# Mutating a minibinder against a Nodosilinea NERD domain protein

The target is a NERD domain-containing protein from an unclassified Nodosilinea, and the sequence used may be just one domain of it. The site comprises a helix, the strand that follows it and the adjoining loops.

Target sequence: MAFILVANGVWRQANRADQGAKAEETIGHDLNSLQRSGWHIEYGRRFPLVGDVDIICRSPQGQVFAIDVKSHHGTVVHNRGQLRRQVGNSQYPFEKDFLGQVKRQAVQLKEADDYSYVTPVLVFSSAKVNVSGSQAGNVYVVARQDLRSLLLDRG

Starting binder, 68 residues: QPPIIEINFSFPPNGEDPGDSSLTPEQAKALIDRIFELLNSSPEIEGVTYRAYYEDGRYRYRFRFRLR

Co-folded model of the target and the binder:
Amino acid sequence: MAFILVANGVWRQANRADQGAKAEETIGHDLNSLQRSGWHIEYGRRFPLVGDVDIICRSPQGQVFAIDVKSHHGTVVHNRGQLRRQVGNSQYPFEKDFLGQVKRQAVQLKEADDYSYVTPVLVFSSAKVNVSGSQAGNVYVVARQDLRSLLLDRG
Amino acid sequence: QPPIIEINFSFPPNGEDPGDSSLTPEQAKALIDRIFELLNSSPEIEGVTYRAYYEDGRYRYRFRFRLR
């Protein structure tokens, strides 16, 4: 028995992937000066079962960051252990468990490359971030403009 | 498993003085990102990664990928 998938759904997935690639490129440009400063920056790293890691940054001191870039708009908040998108006085869930996903990706990278620890980071290229201490558990959650200072402070 | 293909870029290229580069660091990165996009969109390529670093006065980029 065969089921035929609707082409419209595939088209929407392709468009979202293109928007994510542009957001990743934008973040990558923000990090150009780190390359000169002795950072190693890796792009496009794939892990089949846990998803791709958009950007991997390794500081000259050996600190490693697994960075996932999100292109969602609005304001990101942390409520009861979950990230939510705030619009006015209402809060809405994200479509995926982004905190869990980036934590799993950090563990996979740690094991694959034999690091002692990998810091998981979520970067929102198009949203404000209102998360206390820029952290949700062990995951850093920052807006685009704060990523470079986070890396320099924690690298 | 198909072998990993590695391509290395340096700006300026090896053998040229660092002060004589025809590309700025920003122009070099933009070219590298274009190459990454072209490789990523190729149906013959299973996947591509690249690593950016600075070594010997040069901006270096190491691509790795497999053919399908």
């Amino acid at each position: 028995m065969a089921f035929i998938l609707v082409a419209n759904g595939v088209w929407r997935q392709a468009n979202r992937a293109d928007q994510g690639a542009k957001a990743e490129e934008t973040i990558g440009h923000d990090l150009n000066s780190l390359q000169r400063s002795g950072w190693h920056i890796e792009y496009g790293r794939r892990f089949p079962l846990v998803g791709d890691v958009d950007i991997i940054c390794r500081s000259p001191q050996g600190q490693v960051f697994a960075i996932d870039v999100k292109s969602h708009h609005g304001t990101v908040v942390h409520n009861r252990g979950q990230l939510r998108r705030q619009v006015g006085n209402s809060q809405y869930p994200f479509e995926k468990d982004f905190l869990g996903q980036v934590k799993r990706q950090a563990v996979q990278l740690k094991e694959a490359d034999d690091y002692s620890y990998v810091t998981p980071v979520l970067v929102f290229s198009s949203a404000k971030v209102n998360v206390s201490g820029s952290q949700a558990g062990n995951v850093y959650v920052v807006a685009r403009q704060d990523l470079r200072s986070l890396l320099l402070d924690r690298g | 498993q198909p072998p990993i293909i590695e391509i290395n870029f340096s700006f300026p290229p090896n053998g040229e003085d660092p002060g004589d580069s025809s590309l700025t660091p920003e122009q070099a990165k933009a070219l590298i990102d274009r190459i990454f996009e072209l490789l990523n969109s190729s149906p013959e390529i299973e996947g591509v990664t690249y690593r950016a670093y600075y070594e010997d006065g040069r901006y270096r980029y190491r691509f790795r990928f497999r053919l399908r």

The binder's strand 2 pairs with target I41 and Y43, while its helix 1 lies near target E25 and its strand 3 near target Q35 and R36. Nothing here has been measured: all structures and effects come from a predictive model. Each mutant is compared with the template, the best design up to that point.

## Strand 2 and the neighbouring loop

Problem: Binder R51, in strand 2, rests against target H40 and sits near the like charge of target R58. What does R51Q do?

Solution: It is predicted to be highly damaging, and the mutant cannot be placed reliably on the target. Glutamine removes the charge repulsion, but may be a poor substitute for arginine's contact with H40.

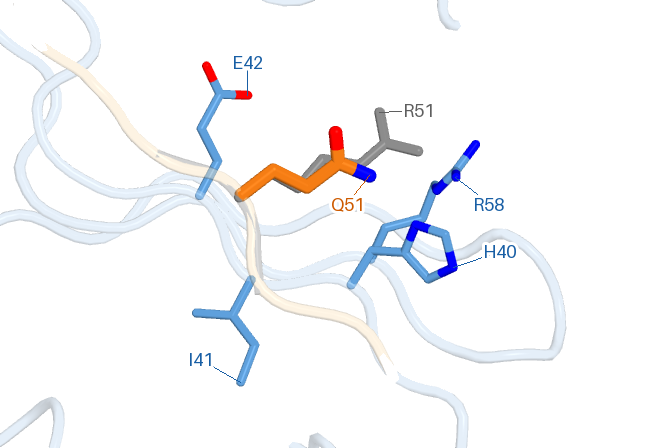
R51Q laid onto the template's pose near target H40, E42 and R58, with the old side chain gray, the new one orange and target residues blue. The close-ups each come from a single predicted structure, whose polar contacts are dashed; the text goes by what most predictions agree on, which may be fewer bonds.

Problem: Binder Y50 shares a backbone hydrogen bond with target Y43 and leans against it. How does Y50I fare?

Solution: The mutant is far inferior by the score. I50 keeps both interactions, but the pose shifts. Binder F36 leaves target G44 and binder N40 loses its hydrogen bond to target R46, while binder F9 meets target F3. The tyrosine ring probably helps set the docking angle.

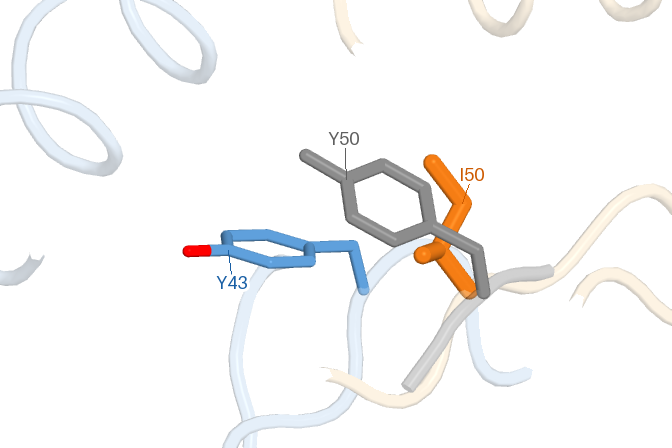
Y50I beside target Y43, with the old binder laid onto the new pose.

Problem: Binder V48, in the loop before strand 2, only grazes target Y43, G44 and R46. What follows from V48L?

Solution: It is predicted to diminish binding. L48 brushes only G44. Binder T49 gains hydrogen bonds to target E42 and the backbone of target Y43, but loses contact with G44. These mixed changes do not clearly explain the decline.

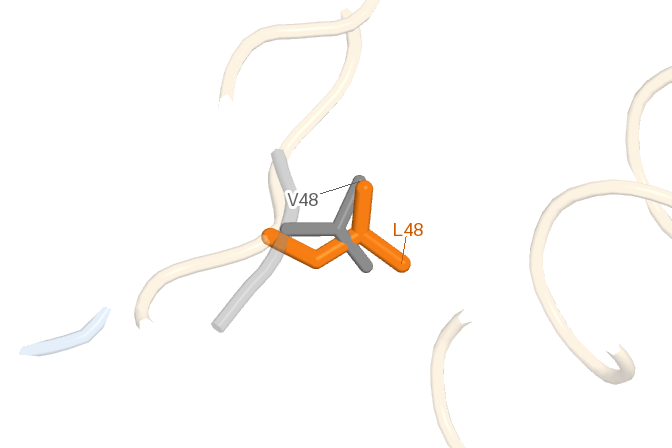
V48L, with the old binder laid onto the new pose and no target residue close enough to draw.

Problem: Binder Y53, in strand 2, lies against target H40, and its backbone hydrogen-bonds to target Q35. What is the effect of Y53L?

Solution: Predicted binding falls sharply, and no dependable pose emerges. Leucine could still make the backbone bond, so the likelier loss is tyrosine's broad ring against H40.

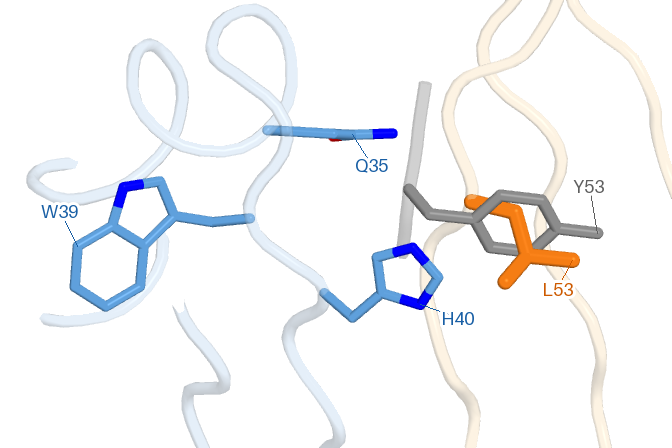
Y53L laid onto the template's pose near target Q35, W39 and H40.

## Helix 1 and the binder's sheet

Problem: Binder E37, in helix 1, sits near another negative charge, target E25. How does E37L compare?

Solution: It is predicted to be severely damaging, leaving the docking uncertain. The contacts do not explain this, since the mutation removes an apparent repulsion.

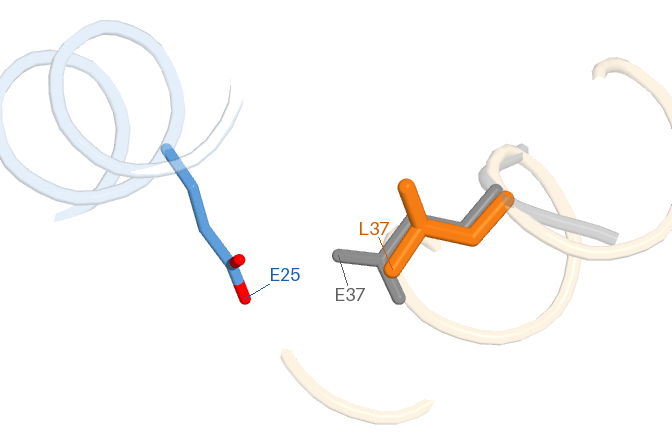
E37L laid onto the template's pose near target E25.

Problem: Binder R51 still touches target H40 and lies near target R58. What happens with R51T?

Solution: By the score, this mutant is much inferior, and it finds no convincing placement. Threonine generally suits strands, but like glutamine it is polar and offers less hydrocarbon than arginine, which may leave H40 poorly covered.

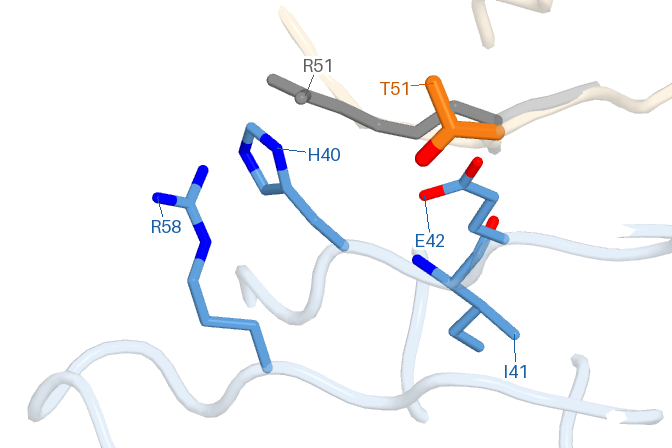
R51T laid onto the template's pose near target H40, E42 and R58.

Problem: Binder A52, in strand 2, nestles against target Q35 and pairs through its backbone with target I41. What does A52G do?

Solution: The mutation is predicted to diminish binding greatly, and the model cannot settle on a complex. Glycine gives up the methyl group and adds flexibility, which probably loosens the strand pairing.

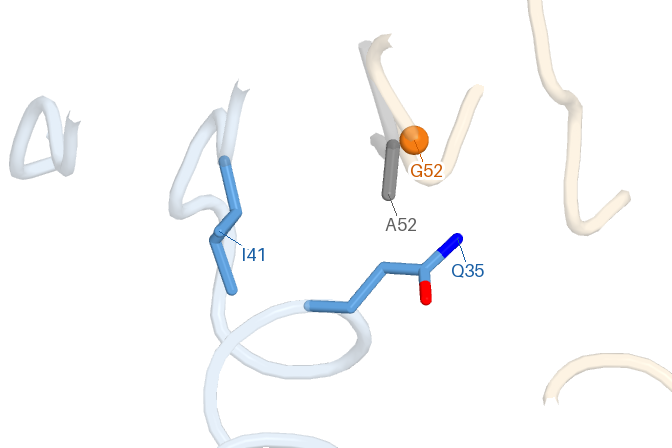
A52G laid onto the template's pose near target Q35 and I41.

Problem: A52S instead adds a hydroxyl to that binder alanine, next to target Q35 and I41. What is the result?

Solution: This too is predicted to be very damaging, with no trustworthy pose. The hydroxyl may be crowded or lack a partner. Together, the two mutants suggest a snug space suited to a methyl group.

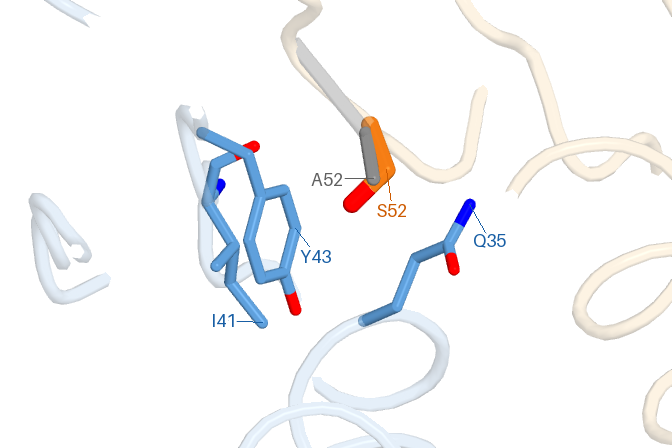
A52S laid onto the template's pose near target Q35, I41 and Y43.

Problem: Binder R60, in strand 3, hydrogen-bonds to target Q35 through its backbone. How does R60Y fare?

Solution: It is far inferior by the score, and its position on the target is unresolved. Tyrosine has the same backbone, so the contacts offer no explanation. An effect on the binder's own sheet is possible.

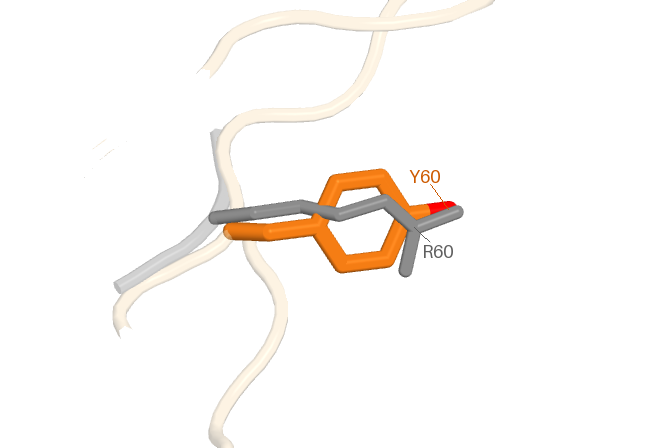
R60Y laid onto the template's pose, with no target residue close enough to draw.

Problem: Binder D33, in helix 1, touches target E25, and both are negative. What follows from D33K?

Solution: It is predicted to boost binding, and this mutant becomes the template. K33 forms a salt bridge with E25, although binder K29 loses contact with target Y43. Relief of the repulsion, the new attraction or both could account for the gain.

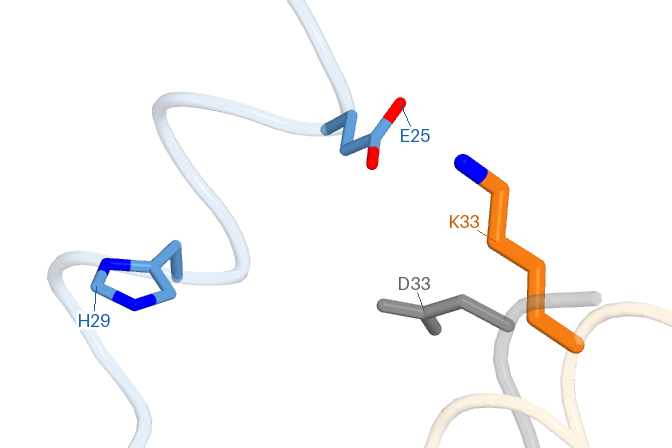
D33K near target E25 and H29.

## Strand 2 opposite target H40 and E42

Problem: In the D33K template, binder R51 has a salt bridge with target E42, as well as touching target H40 and lying near target R58. What does R51Y do?

Solution: The mutant is inferior by the score. Y51 presses against E42 and hydrogen-bonds to it, but the salt bridge and the H40 contact are gone. As with glutamine and threonine, poor coverage of H40 may be the cost.

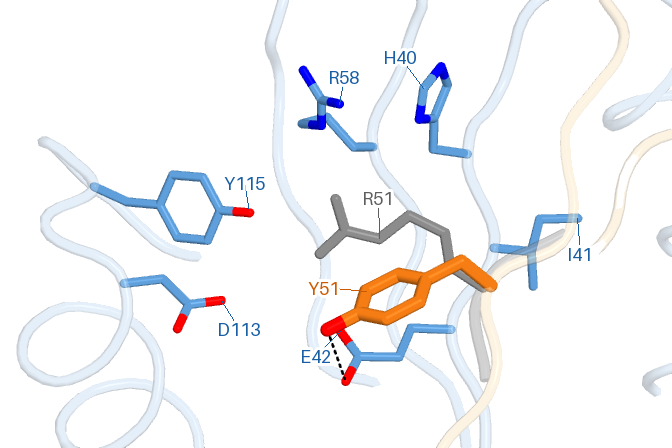
R51Y among target H40, E42, R58, D113 and Y115.

Problem: R51I puts a branched, nonpolar side chain in place of the binder arginine that contacts target H40 and E42. How does it compare?

Solution: It is predicted to be advantageous, so the template now carries D33K and R51I. I51 fits against both H40 and E42 and brings no positive charge near target R58. The salt bridge appears dispensable when a strand-favoring hydrocarbon covers both residues. Glutamine and threonine were tried before D33K, so comparison with them is imperfect.

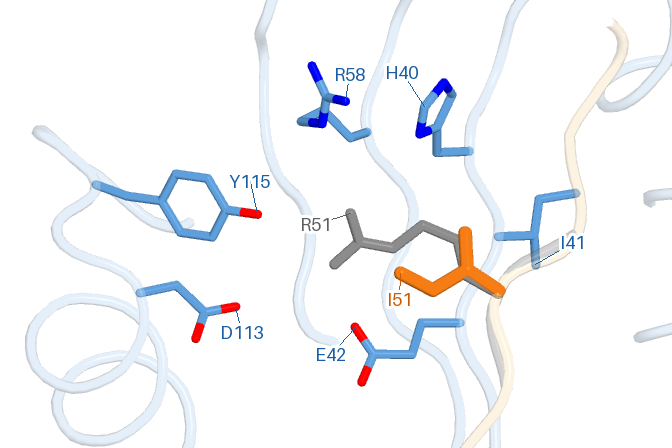
R51I among target H40, E42, R58, D113 and Y115.

Problem: In this template, binder T49 hydrogen-bonds to target E42 and to the backbone of target Y43. What is the effect of T49D?

Solution: A steep loss of binding is predicted, with no credible docking. Aspartate lacks threonine's hydroxyl donor, suits strands poorly and would put a negative charge beside E42. Any of these could contribute.

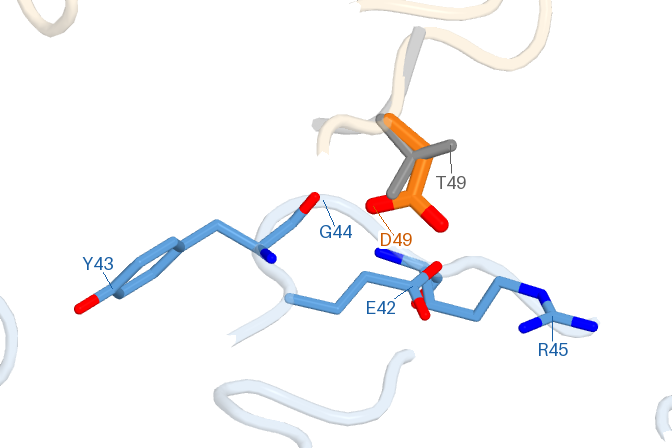
T49D laid onto the template's pose near target E42, Y43, G44 and R45.

## A binder loop and the side facing the target's helix

Problem: Binder N14 lies in a loop and has no lasting contact with the target. What happens with N14D?

Solution: It is predicted to be tolerated, with essentially no change, and is not carried forward. D14 also stays clear of the target, which probably explains why its charge matters little.

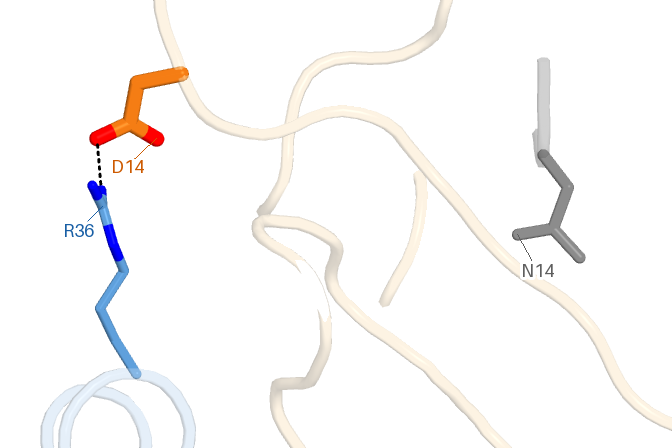
N14D, with target R36 drawn and the old binder laid onto the new pose.

Problem: Binder K33 lies against target E25 and forms a salt bridge with it. How does K33A fare?

Solution: The two designs are about level by the score, and the template keeps K33. A33 makes no persistent target contact. This suggests that D33K helps mainly by removing aspartate, although R51I is now present and could mask a contribution from the bridge.

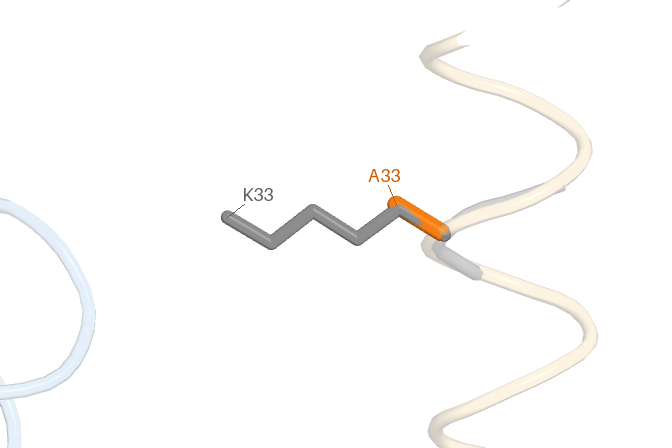
K33A, with the old binder laid onto the new pose and no target residue close enough to draw.

Problem: Binder Y54, in strand 2, rests on target R36 and hydrogen-bonds to it. What does Y54L do?

Solution: It is predicted to be strongly damaging, and no reliable complex results. Leucine has neither a hydroxyl nor an aromatic face to offer arginine, and either could be the missing feature.

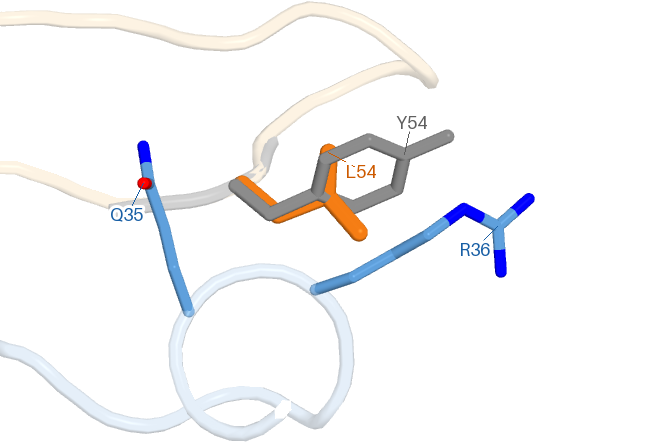
Y54L laid onto the template's pose near target Q35 and R36.

Problem: Y53H puts a smaller, more polar ring in place of the binder tyrosine that touches target H40 and bonds through its backbone to target Q35. What is the result?

Solution: Predicted binding diminishes drastically, and the pose is indeterminate. With leucine also unsuitable, it seems that neither a ring nor a nonpolar surface alone is enough. Tyrosine's size and shape probably matter.

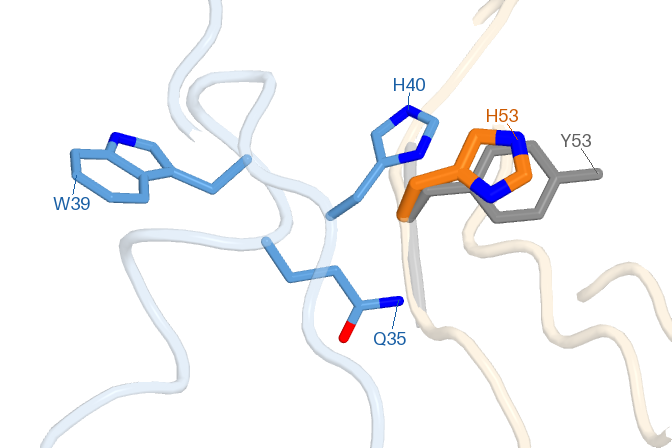
Y53H laid onto the template's pose near target Q35, W39 and H40.

## The whole interface

The best design carries D33K and R51I. It is superior to the start by the score, and its interface is predicted with confidence.

Final binder: QPPIIEINFSFPPNGEDPGDSSLTPEQAKALIKRIFELLNSSPEIEGVTYIAYYEDGRYRYRFRFRLR

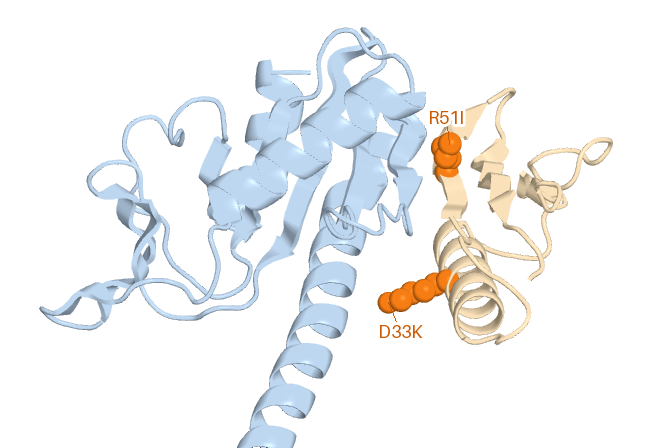
The final complex, with the target pale blue, the binder pale orange and the side chains that differ from the start as orange spheres.

The predictions favor a binder whose strand 2 pairs with target I41 and Y43 and carries closely matched side chains. These are threonine at 49 for target E42, tyrosine at 50 against target Y43, isoleucine at 51 across target H40 and E42, alanine at 52 by target Q35, and tyrosines at 53 and 54 against target H40 and R36 respectively. Binder Y59 and Y61 add contacts around target Q35, and binder K29, F36 and N40 reach target N32, G44 and R46, though none of these is tested by mutation.

Opposite target E25, the predictions favor lysine or alanine at binder position 33 over aspartate. They disfavor aspartate at 49, glutamine, threonine or tyrosine at 51, glycine or serine at 52, and smaller replacements for the strand 2 tyrosines. They also favor keeping binder E37, V48 and R60, for reasons the contacts leave unclear, so removing a nearby like charge does not by itself ensure better predicted binding.